# Nanobody variants against a Pseudomonas DUF2591 protein

The target was a DUF2591 domain-containing protein from an unclassified Pseudomonas.

Target sequence, possibly a single domain: MKTVRTAELIGAALDWAVGIAVGEHITRIVGDHPHVLINGQIAGRYLPSTDWSQGGPLIEKCMVRTQYAADTEKRADAGCLAQVWRPYAMAHGDTLLIAACRAIVAANLGDEVQIPAELLP

Starting nanobody, numbered sequentially rather than by an antibody scheme: QVQLQESGGGLVQAGGSLRVSCAASGRISSSMAWAWFRQAPGKEREFLAAMIFVGITFYGDSVRGRFTISRDYAKNSVDLQLDGLRPEDTAVYYCAAFSPRSSARLTEAVDYWGQGTQVTVSS

Backbone model:
Amino acid sequence: MKTVRTAELIGAALDWAVGIAVGEHITRIVGDHPHVLINGQIAGRYLPSTDWSQGGPLIEKCMVRTQYAADTEKRADAGCLAQVWRPYAMAHGDTLLIAACRAIVAANLGDEVQIPAELLP
Amino acid sequence: QVQLQESGGGLVQAGGSLRVSCAASGRISSSMAWAWFRQAPGKEREFLAAMIFVGITFYGDSVRGRFTISRDYAKNSVDLQLDGLRPEDTAVYYCAAFSPRSSARLTEAVDYWGQGTQVTVSS
């Protein structure tokens, strides 16, 4: 386990932290990424921060407010903001899913989280 | 405690479709995870599809693109639409549910199994 700032979580580390934050105890690390296992069989990779089909339901369930930075179409590097309540947390990210996942983690686990070392570069 | 009852199995010709349903009764939670498995004679029980959290779905490689898991909130059921059926899909189809308890014992084990419904696909 290694302490990581929630605002810096990305990729497999962020996806794992989301699973802990939302209480999805059916994930297990396989190789370098969290996976969903059901009855001892791999159901698939847990990808809430990059797969909208997995992250979208979490945004709805956790009542996440998401937005792009106030910007024009000319600024491709504009960031994203996400907010949750009960408790309040806010996070930024390069995508809406990254921002949302970070906000969910911050609200449930705080500004620092323990991450398995195998999920870190 | 949760009780699961499958229905909708039967005999169908290859290329056909069936819809199997899993009616749930007892203490049902929105945080429960649901899955479908099947077992042919002499084989181990095979994972087909799961719905975890609210609406996140996973499919086994053998059925991806052919089977669709869905929730019917009005009937309090979890359904599996079986399309493009083949003779090798012949099996007993089982519904499964995972307890809403958040302890470490939720990792891999199914908490509740249905009794199964037979699906037979003729060539």
């Amino acid at each position: 386990m290694k302490t990581v700032r929630t605002a810096e979580l990305i990729g497999a580390a962020l996806d794992w932290a989301v699973g802990i934050a939302v209480g999805e105890h059916i994930t297990r690390i396989v190789g370098d990424h969290p996976h969903v296992l059901i009855n001892g069989q791999i159901a698939g990779r847990y990808l809430p921060s990059t797969d909208w089909s997995q992250g979208g339901p979490l945004i709805e369930k956790c009542m996440v407010r998401t937005q792009y930075a106030a910007d024009t179409e000319k600024r491709a590097d504009a960031g994203c903001l996400a907010q949750v309540w009960r408790p309040y947390a806010m996070a930024h990210g390069d995508t809406l899913l990254i921002a949302a996942c970070r906000a969910i983690v911050a609200a449930n686990l705080g500004d620092e989280v323990q991450i398995p070392a195998e999920l870190l570069p | 405690q949760v009780q699961l009852q499958e229905s909708g199995g039967g005999l169908v010709q290859a290329g056909g479709s069936l819809r199997v349903s899993c009616a749930a009764s007892g203490r049902i939670s929105s945080s429960m995870a649901w899955a479908w498995f099947r077992q042919a004679p002499g084989k181990e029980r095979e994972f087909l599809a799961a719905m975890i959290f609210v609406g996140i779905t996973f499919y086994g490689d053998s059925v991806r693109g052919r089977f669709t898991i869905s929730r019917d909130y009005a009937k309090n059921s979890v359904d599996l639409q079986l399309d493009g059926l083949r003779p090798e899909d012949t099996a007993v189809y089982y519904c499964a549910a995972f307890s809403p308890r958040s302890s470490a014992r939720l990792t891999e084990a199914v908490d509740y199994w249905g009794q199964g419904t037979q699906v037979t696909v003729s060539s």

All structures and binding effects were predicted by a model, and none was measured.

## 1. G55T+S103L

The binder's Gly55 in CDR2 grazed target Pro57, and Ser103 in CDR3 grazed target His25. The variant came out far behind the starting design in the prediction and was dropped. It had no reliable pose, so contacts could not explain the loss or implicate either swap.

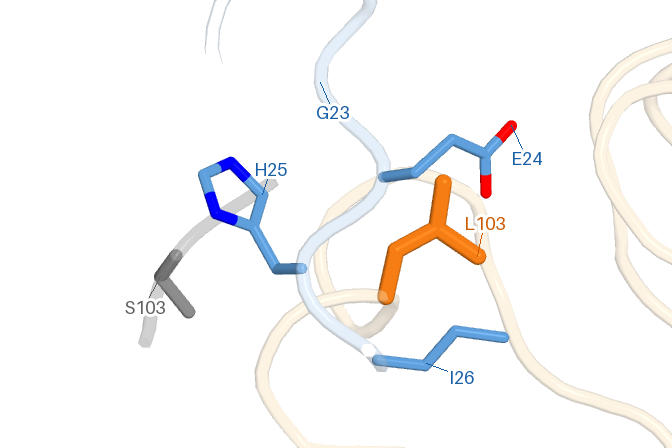
S103L laid onto the earlier pose, with the old side chain gray, the new one orange and target residues, including Glu24 and His25, blue. The close-ups each come from a single predicted structure, whose polar contacts are dashed; the description keeps to bonds found in a majority of the models.

## 2. E108D+A109E

In CDR3, Glu108 formed a salt bridge with target Arg28, rested against Leu37 and paired backbones with Asn39, while the binder's Ala109 had no steady contact. The predicted effect was positive, and this variant became the running best.

Asp108 kept those partners and added hydrogen bonds to the target backbone at Asn39 and Gly40. Glu109 only brushed target Asn39. The shorter acid may have fitted this loop better, although neither swap was tested alone.

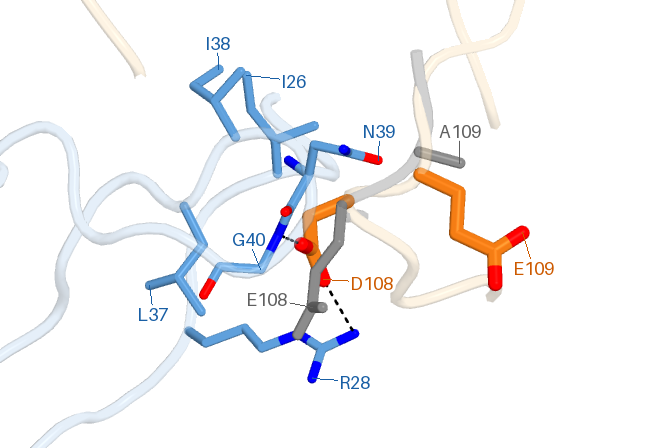
E108D+A109E beside target Arg28, Leu37, Asn39 and Gly40.

## 3. A50M

Ala50 in CDR2 touched target Ile38. The variant underperformed the running best in silico. Met50 reached target Ile26 and Val36 as well, while the binder's Phe53 lost target Glu24 and its Val54 gained target Val22. The long side chain may have nudged CDR2 out of its preferred position.

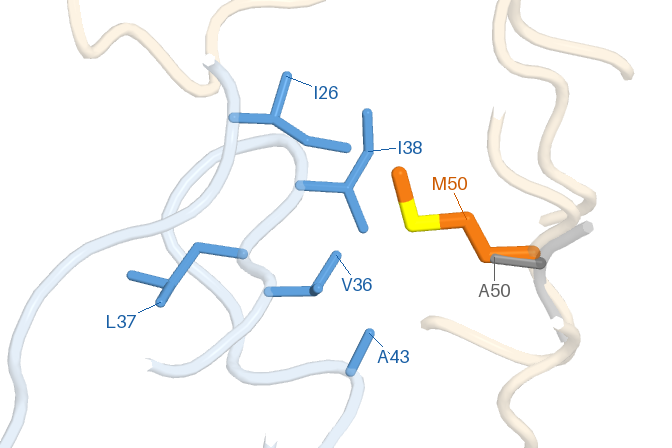
A50M among target Ile26, Val36 and Ile38.

## 4. R101H

Arg101 in CDR3 lay against target His25. The prediction was essentially unchanged, and the swap was not kept. His101 made no steady contact, which suggested that the arginine's contact contributed little.

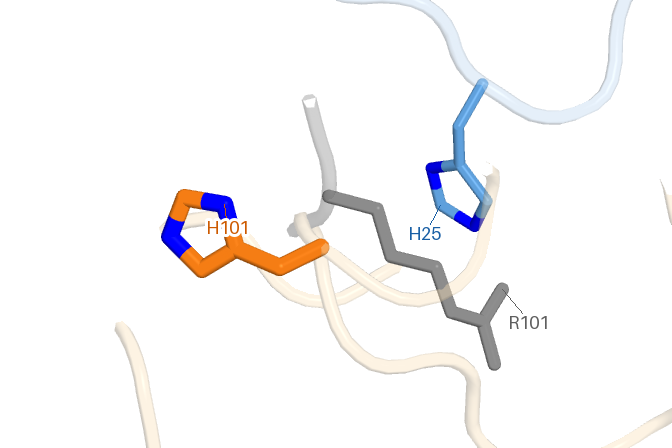
R101H near target His25.

## 5. V110I

Val110 in CDR3 rested on target Asn39. By the score, the variant was about level with the running best, which stayed in place. Ile110 kept the same partner, and the binder's Thr107 gained packing and a hydrogen bond with target His25. The extra carbon seemed tolerated but unnecessary.

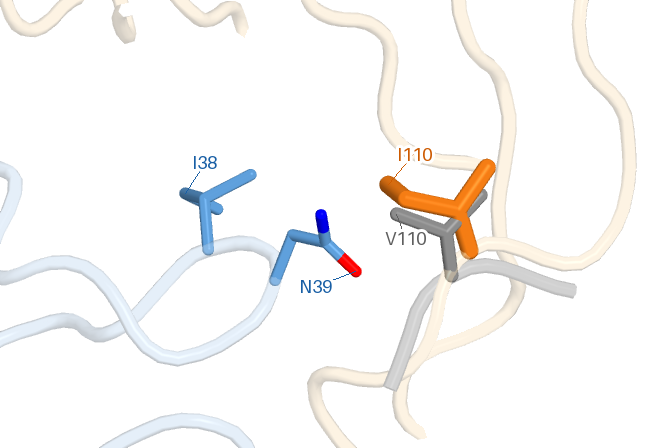
V110I beside target Ile38 and Asn39.

## 6. F58I

Phe58 in CDR2 covered target Val36, Ala43, Gly44 and Gln54. The predicted effect was strongly negative, and the binder could no longer be placed with confidence. Isoleucine is also hydrophobic, so the loss pointed to shape: a broad, flat ring can probably span small residues like alanine and glycine as a branched chain cannot.

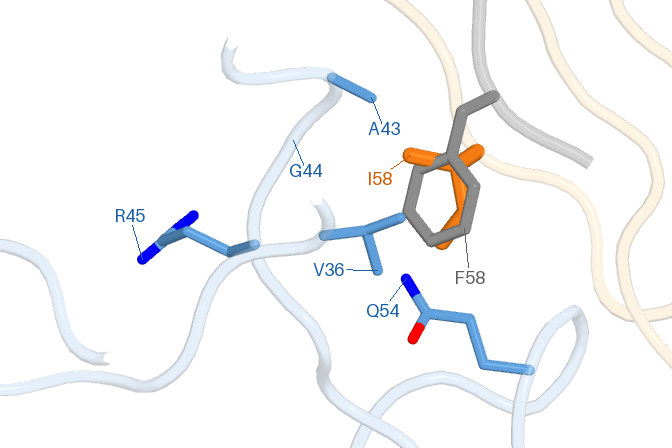
F58I with target Val36, Ala43, Gly44 and Gln54.

## 7. A50L

The binder's Ala50, against target Ile38, was swapped again. This variant roughly tied with the running best in silico and was not carried forward. Leu50 touched target Ile26 and Ile38, and the binder's Thr107 backbone bonded to target Arg28. Since leucine fitted, methionine's trouble probably lay in its length or flexibility more than its bulk.

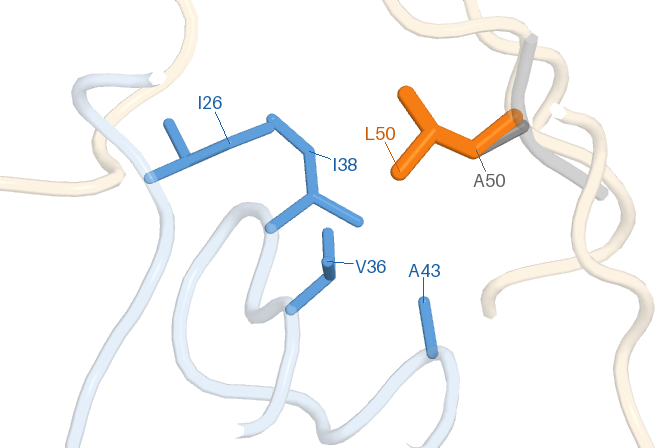
A50L among target Ile26, Val36 and Ile38.

## 8. D108S

The binder's Asp108 held the salt bridge to target Arg28, touched Leu37 and bonded to the backbone of Asn39 and Gly40. Serine was inferior by the score.

Ser108 kept the backbone pairing with target Asn39 and bonded to the Leu37 backbone, but the salt bridge and the acid's other hydrogen bonds disappeared. The binder's Val54 also lost target Leu58. A small polar group apparently could not replace the carboxylate.

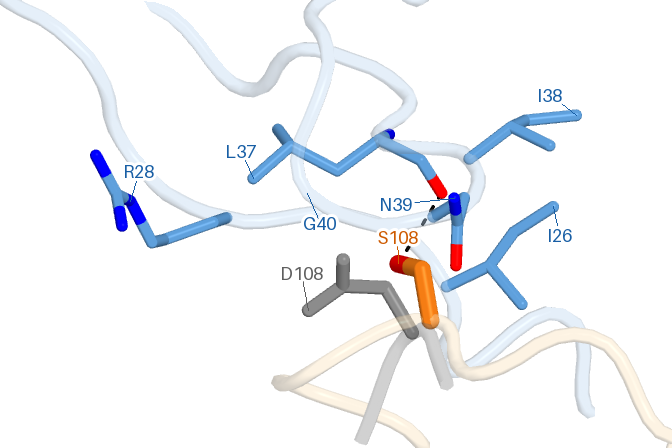
D108S beside target Arg28, Leu37, Asn39 and Gly40.

## 9. I52K+I56Y

In CDR2, Ile52 touched target Glu24 and Val36, and Ile56 touched target Gln54 and Pro57. The pair came out behind in the prediction.

Lys52 formed a salt bridge with target Glu24, and Tyr56 hydrogen-bonded to target His25, but the pose shifted. Framework Phe37 lost target Ile38, and framework Phe47 lost target Gln41. The new polar contacts may not have repaid that disruption, though the two swaps' effects could not be separated.

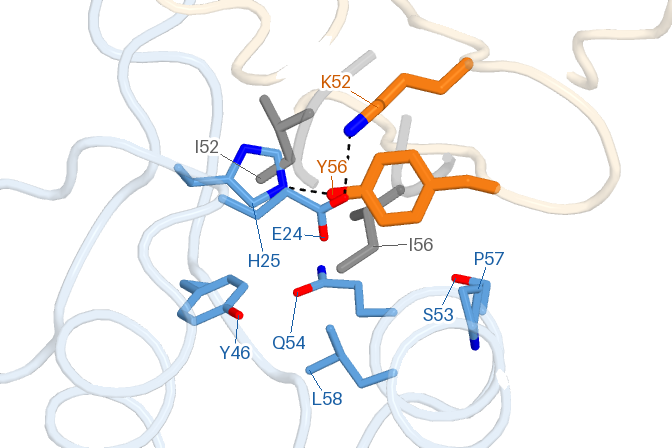
I52K+I56Y with target Glu24, His25, Gln54 and Pro57.

## 10. F58P+F98L

The binder's Phe58 lay across target Val36, Ala43, Gly44 and Gln54, and Phe98 in CDR3 touched target Ile38. The variant underperformed badly in silico and yielded no trustworthy pose. Given F58I, losing the ring at 58 was a plausible cause, and proline can also distort a strand. This pair alone could not establish what F98L did.

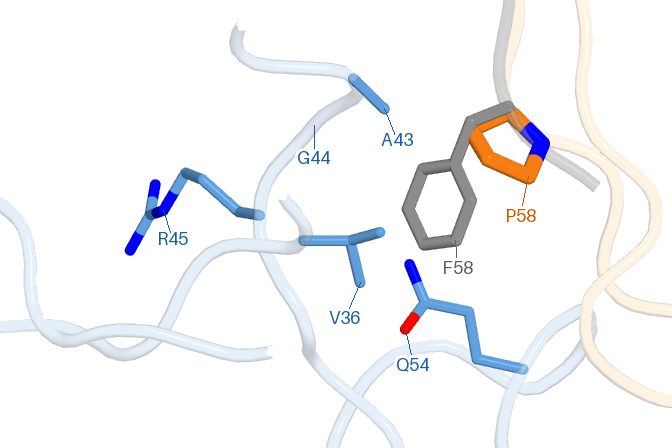
F58P laid onto the earlier pose, near target Val36, Ala43, Gly44 and Gln54.

## 11. F98W

The binder's Phe98, against target Ile38, was next swapped alone. Tryptophan had a negative predicted effect. Trp98 reached no new partner, and the binder's Ile52 lost target Glu24. The larger ring may have crowded this part of the interface.

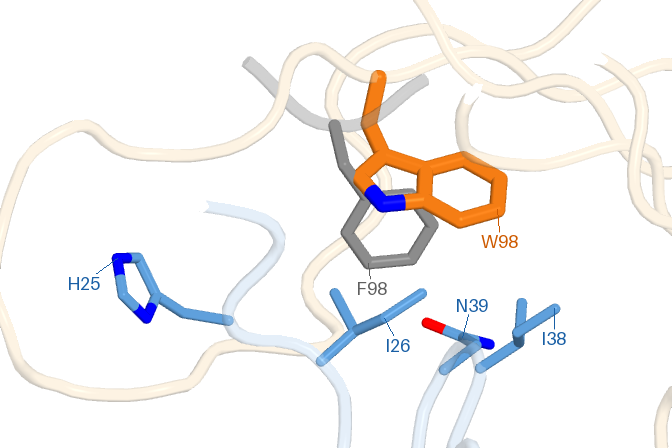
F98W near target Ile26 and Ile38.

## 12. V54T

Val54 in CDR2 leaned on Leu58 and Lys61 of a target helix. The variant outperformed the running best in silico and replaced it.

Thr54 kept both contacts, added target Val22 and Glu24, and hydrogen-bonded to Glu24. In CDR3, the Leu106 and Thr107 backbones gained bonds to target Arg28 and His25, respectively. Threonine probably suited the site because it preserved valine's branched shape while offering a hydroxyl to the nearby acid.

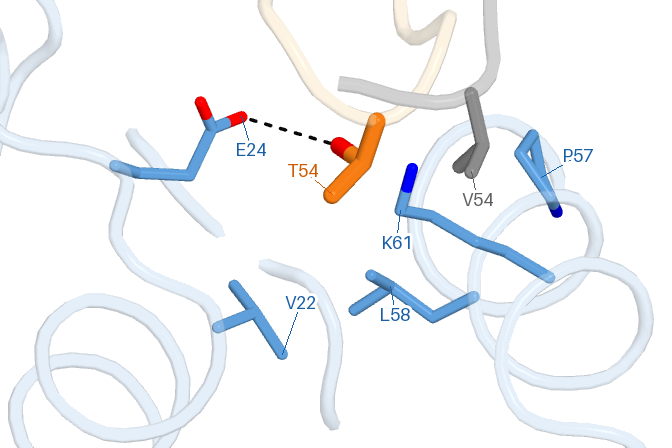
V54T among target Val22, Glu24, Leu58 and Lys61.

## 13. F98L

In the new running best, Phe98 contacted target Ile26 and Ile38. Leucine came out far ahead in the prediction and was carried forward.

Leu98 only skimmed those two residues. The binder's Ile56 gained target Leu58 and its Val110 backbone bonded to target Asn39, while its Ala50 and Phe53 lost contacts. These changes did not readily explain so large a gain, but together with F98W they suggested that less bulk let the binder settle better. The result also pointed to F58P as the liability in variant 10.

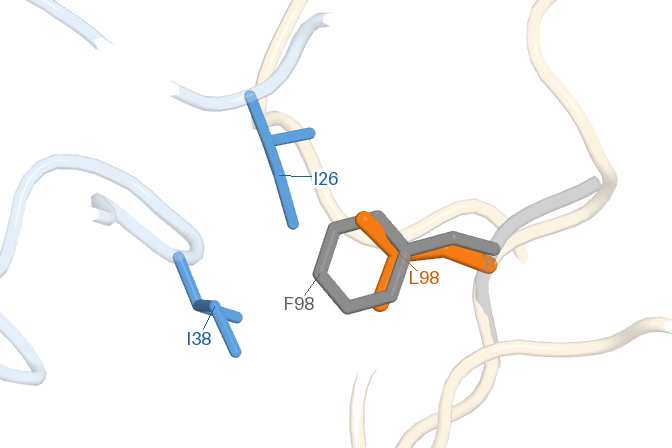
F98L beside target Ile26 and Ile38.

## 14. D108W

The binder's Asp108 now touched target Ile26 alongside Arg28, Leu37, Asn39 and Gly40. By the score, tryptophan was far inferior.

Trp108 lay on target Ile26 and Ile38 and paired backbones with Leu37 and Asn39, but made no salt bridge. The binder's framework also lost its Phe37 contact with target Ile38 and both backbone bonds to target Gln41. Lost charge and added bulk probably both mattered.

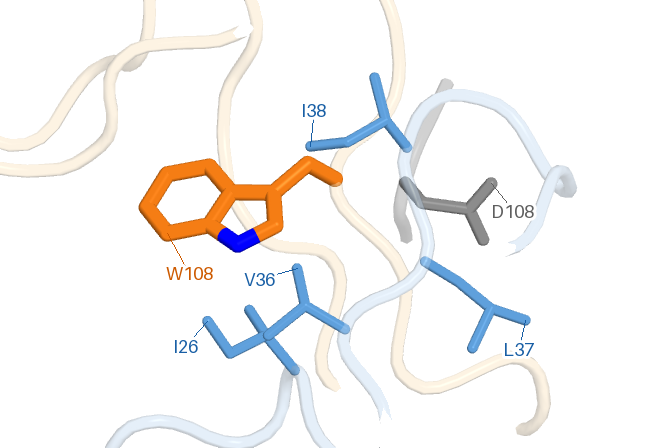
D108W near target Ile26, Leu37 and Ile38, with the old binder laid onto the new pose.

## 15. I52Y+E109Q

The binder's Ile52 sat against target Glu24, Ile26 and Val36, while its Glu109 scarcely reached target Asn39. The variant fell far behind in the prediction, with no dependable pose to inspect. Tyrosine may have been too large for the more enclosed position, but an effect of removing the charge at 109 could not be excluded.

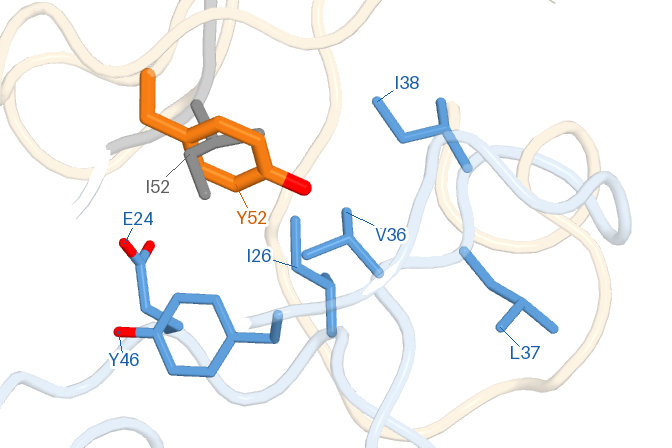
I52Y laid onto the earlier pose, among target Glu24, Ile26 and Val36.

## 16. F53L

Phe53 in CDR2 rested on target Glu24 and Ile26. The swap's predicted effect was negative. Leu53 made backbone hydrogen bonds to target Glu24 and Lys61 but no longer reached Ile26. The binder's Asp108 also lost target Ile26, and its Ile56 lost target Leu58. The aromatic ring seemed to support packing beyond its own position.

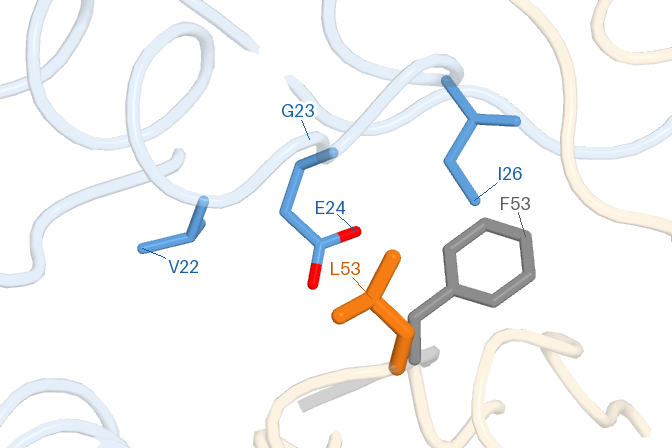
F53L with target Val22, Glu24 and Ile26.

## 17. F53R+D108N

The binder's Phe53 touched target Glu24 and Ile26, and its Asp108 linked target Arg28 with the Asn39 and Gly40 backbone. This pair underperformed by a wide margin in silico.

Arg53 bonded to the target Val22 backbone but lost Ile26. Asn108 bonded to the target backbone at Ile26 and Leu37, and met Arg28 with a hydrogen bond in place of the salt bridge. Earlier single swaps suggested that losing the ring and losing the charge could each have contributed.

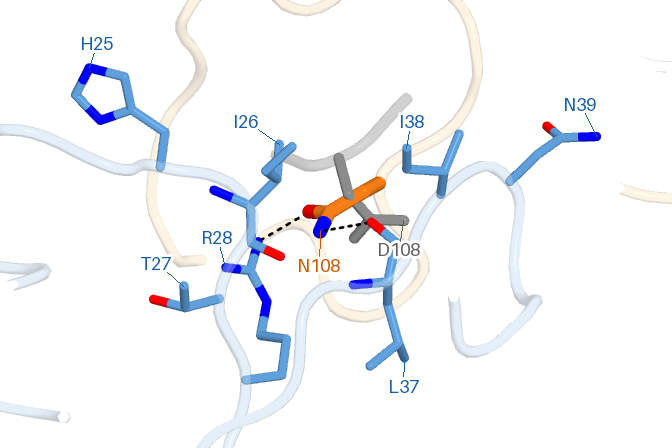
D108N beside target Ile26, Arg28, Leu37 and Asn39.

## The best design and what the predictions favored

The overall best was variant 13, carrying V54T+F98L+E108D+A109E. It came out far ahead of the start in the prediction, with a confidently modelled interface.

Final sequence: QVQLQESGGGLVQAGGSLRVSCAASGRISSSMAWAWFRQAPGKEREFLAAMIFTGITFYGDSVRGRFTISRDYAKNSVDLQLDGLRPEDTAVYYCAALSPRSSARLTDEVDYWGQGTQVTVSS

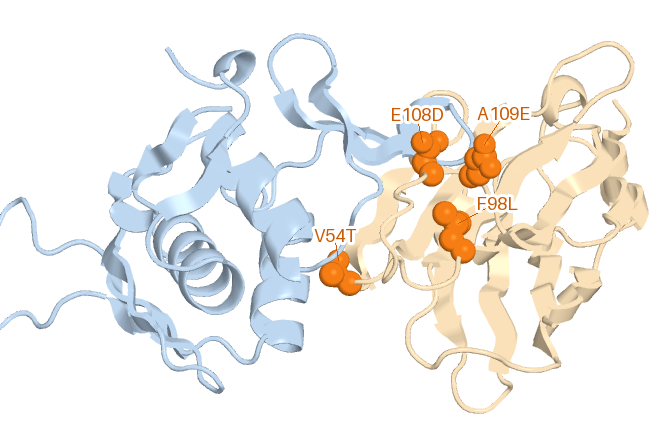
The final complex, with the target pale blue, the binder pale orange and side chains that differ from the start as orange spheres.

In CDR3, the predictions favored an acid at 108, with aspartate engaging both target Arg28 and the backbone at Asn39 and Gly40. They preferred leucine to an aromatic ring at 98, opposite target Ile26 and Ile38. In CDR2, they favored phenylalanine at 58 over target Val36, Ala43 and Gly44, phenylalanine at 53 against target Ile26, and threonine at 54 beside target Glu24. The binder's Ile52 and Ile56 supplied further packing, though they were only tested in paired swaps. Framework Phe37, Arg45 and Phe47 met the target around Ile38 and Gln41 and were never varied.

The predictions disfavored removing the rings at binder positions 53 and 58, neutralizing 108, and placing tryptophan at 98 or methionine at 50. Leucine at 50, histidine at 101 and isoleucine at 110 offered no clear gain. Added contacts were a poor guide to predicted binding when they came at the expense of existing ones.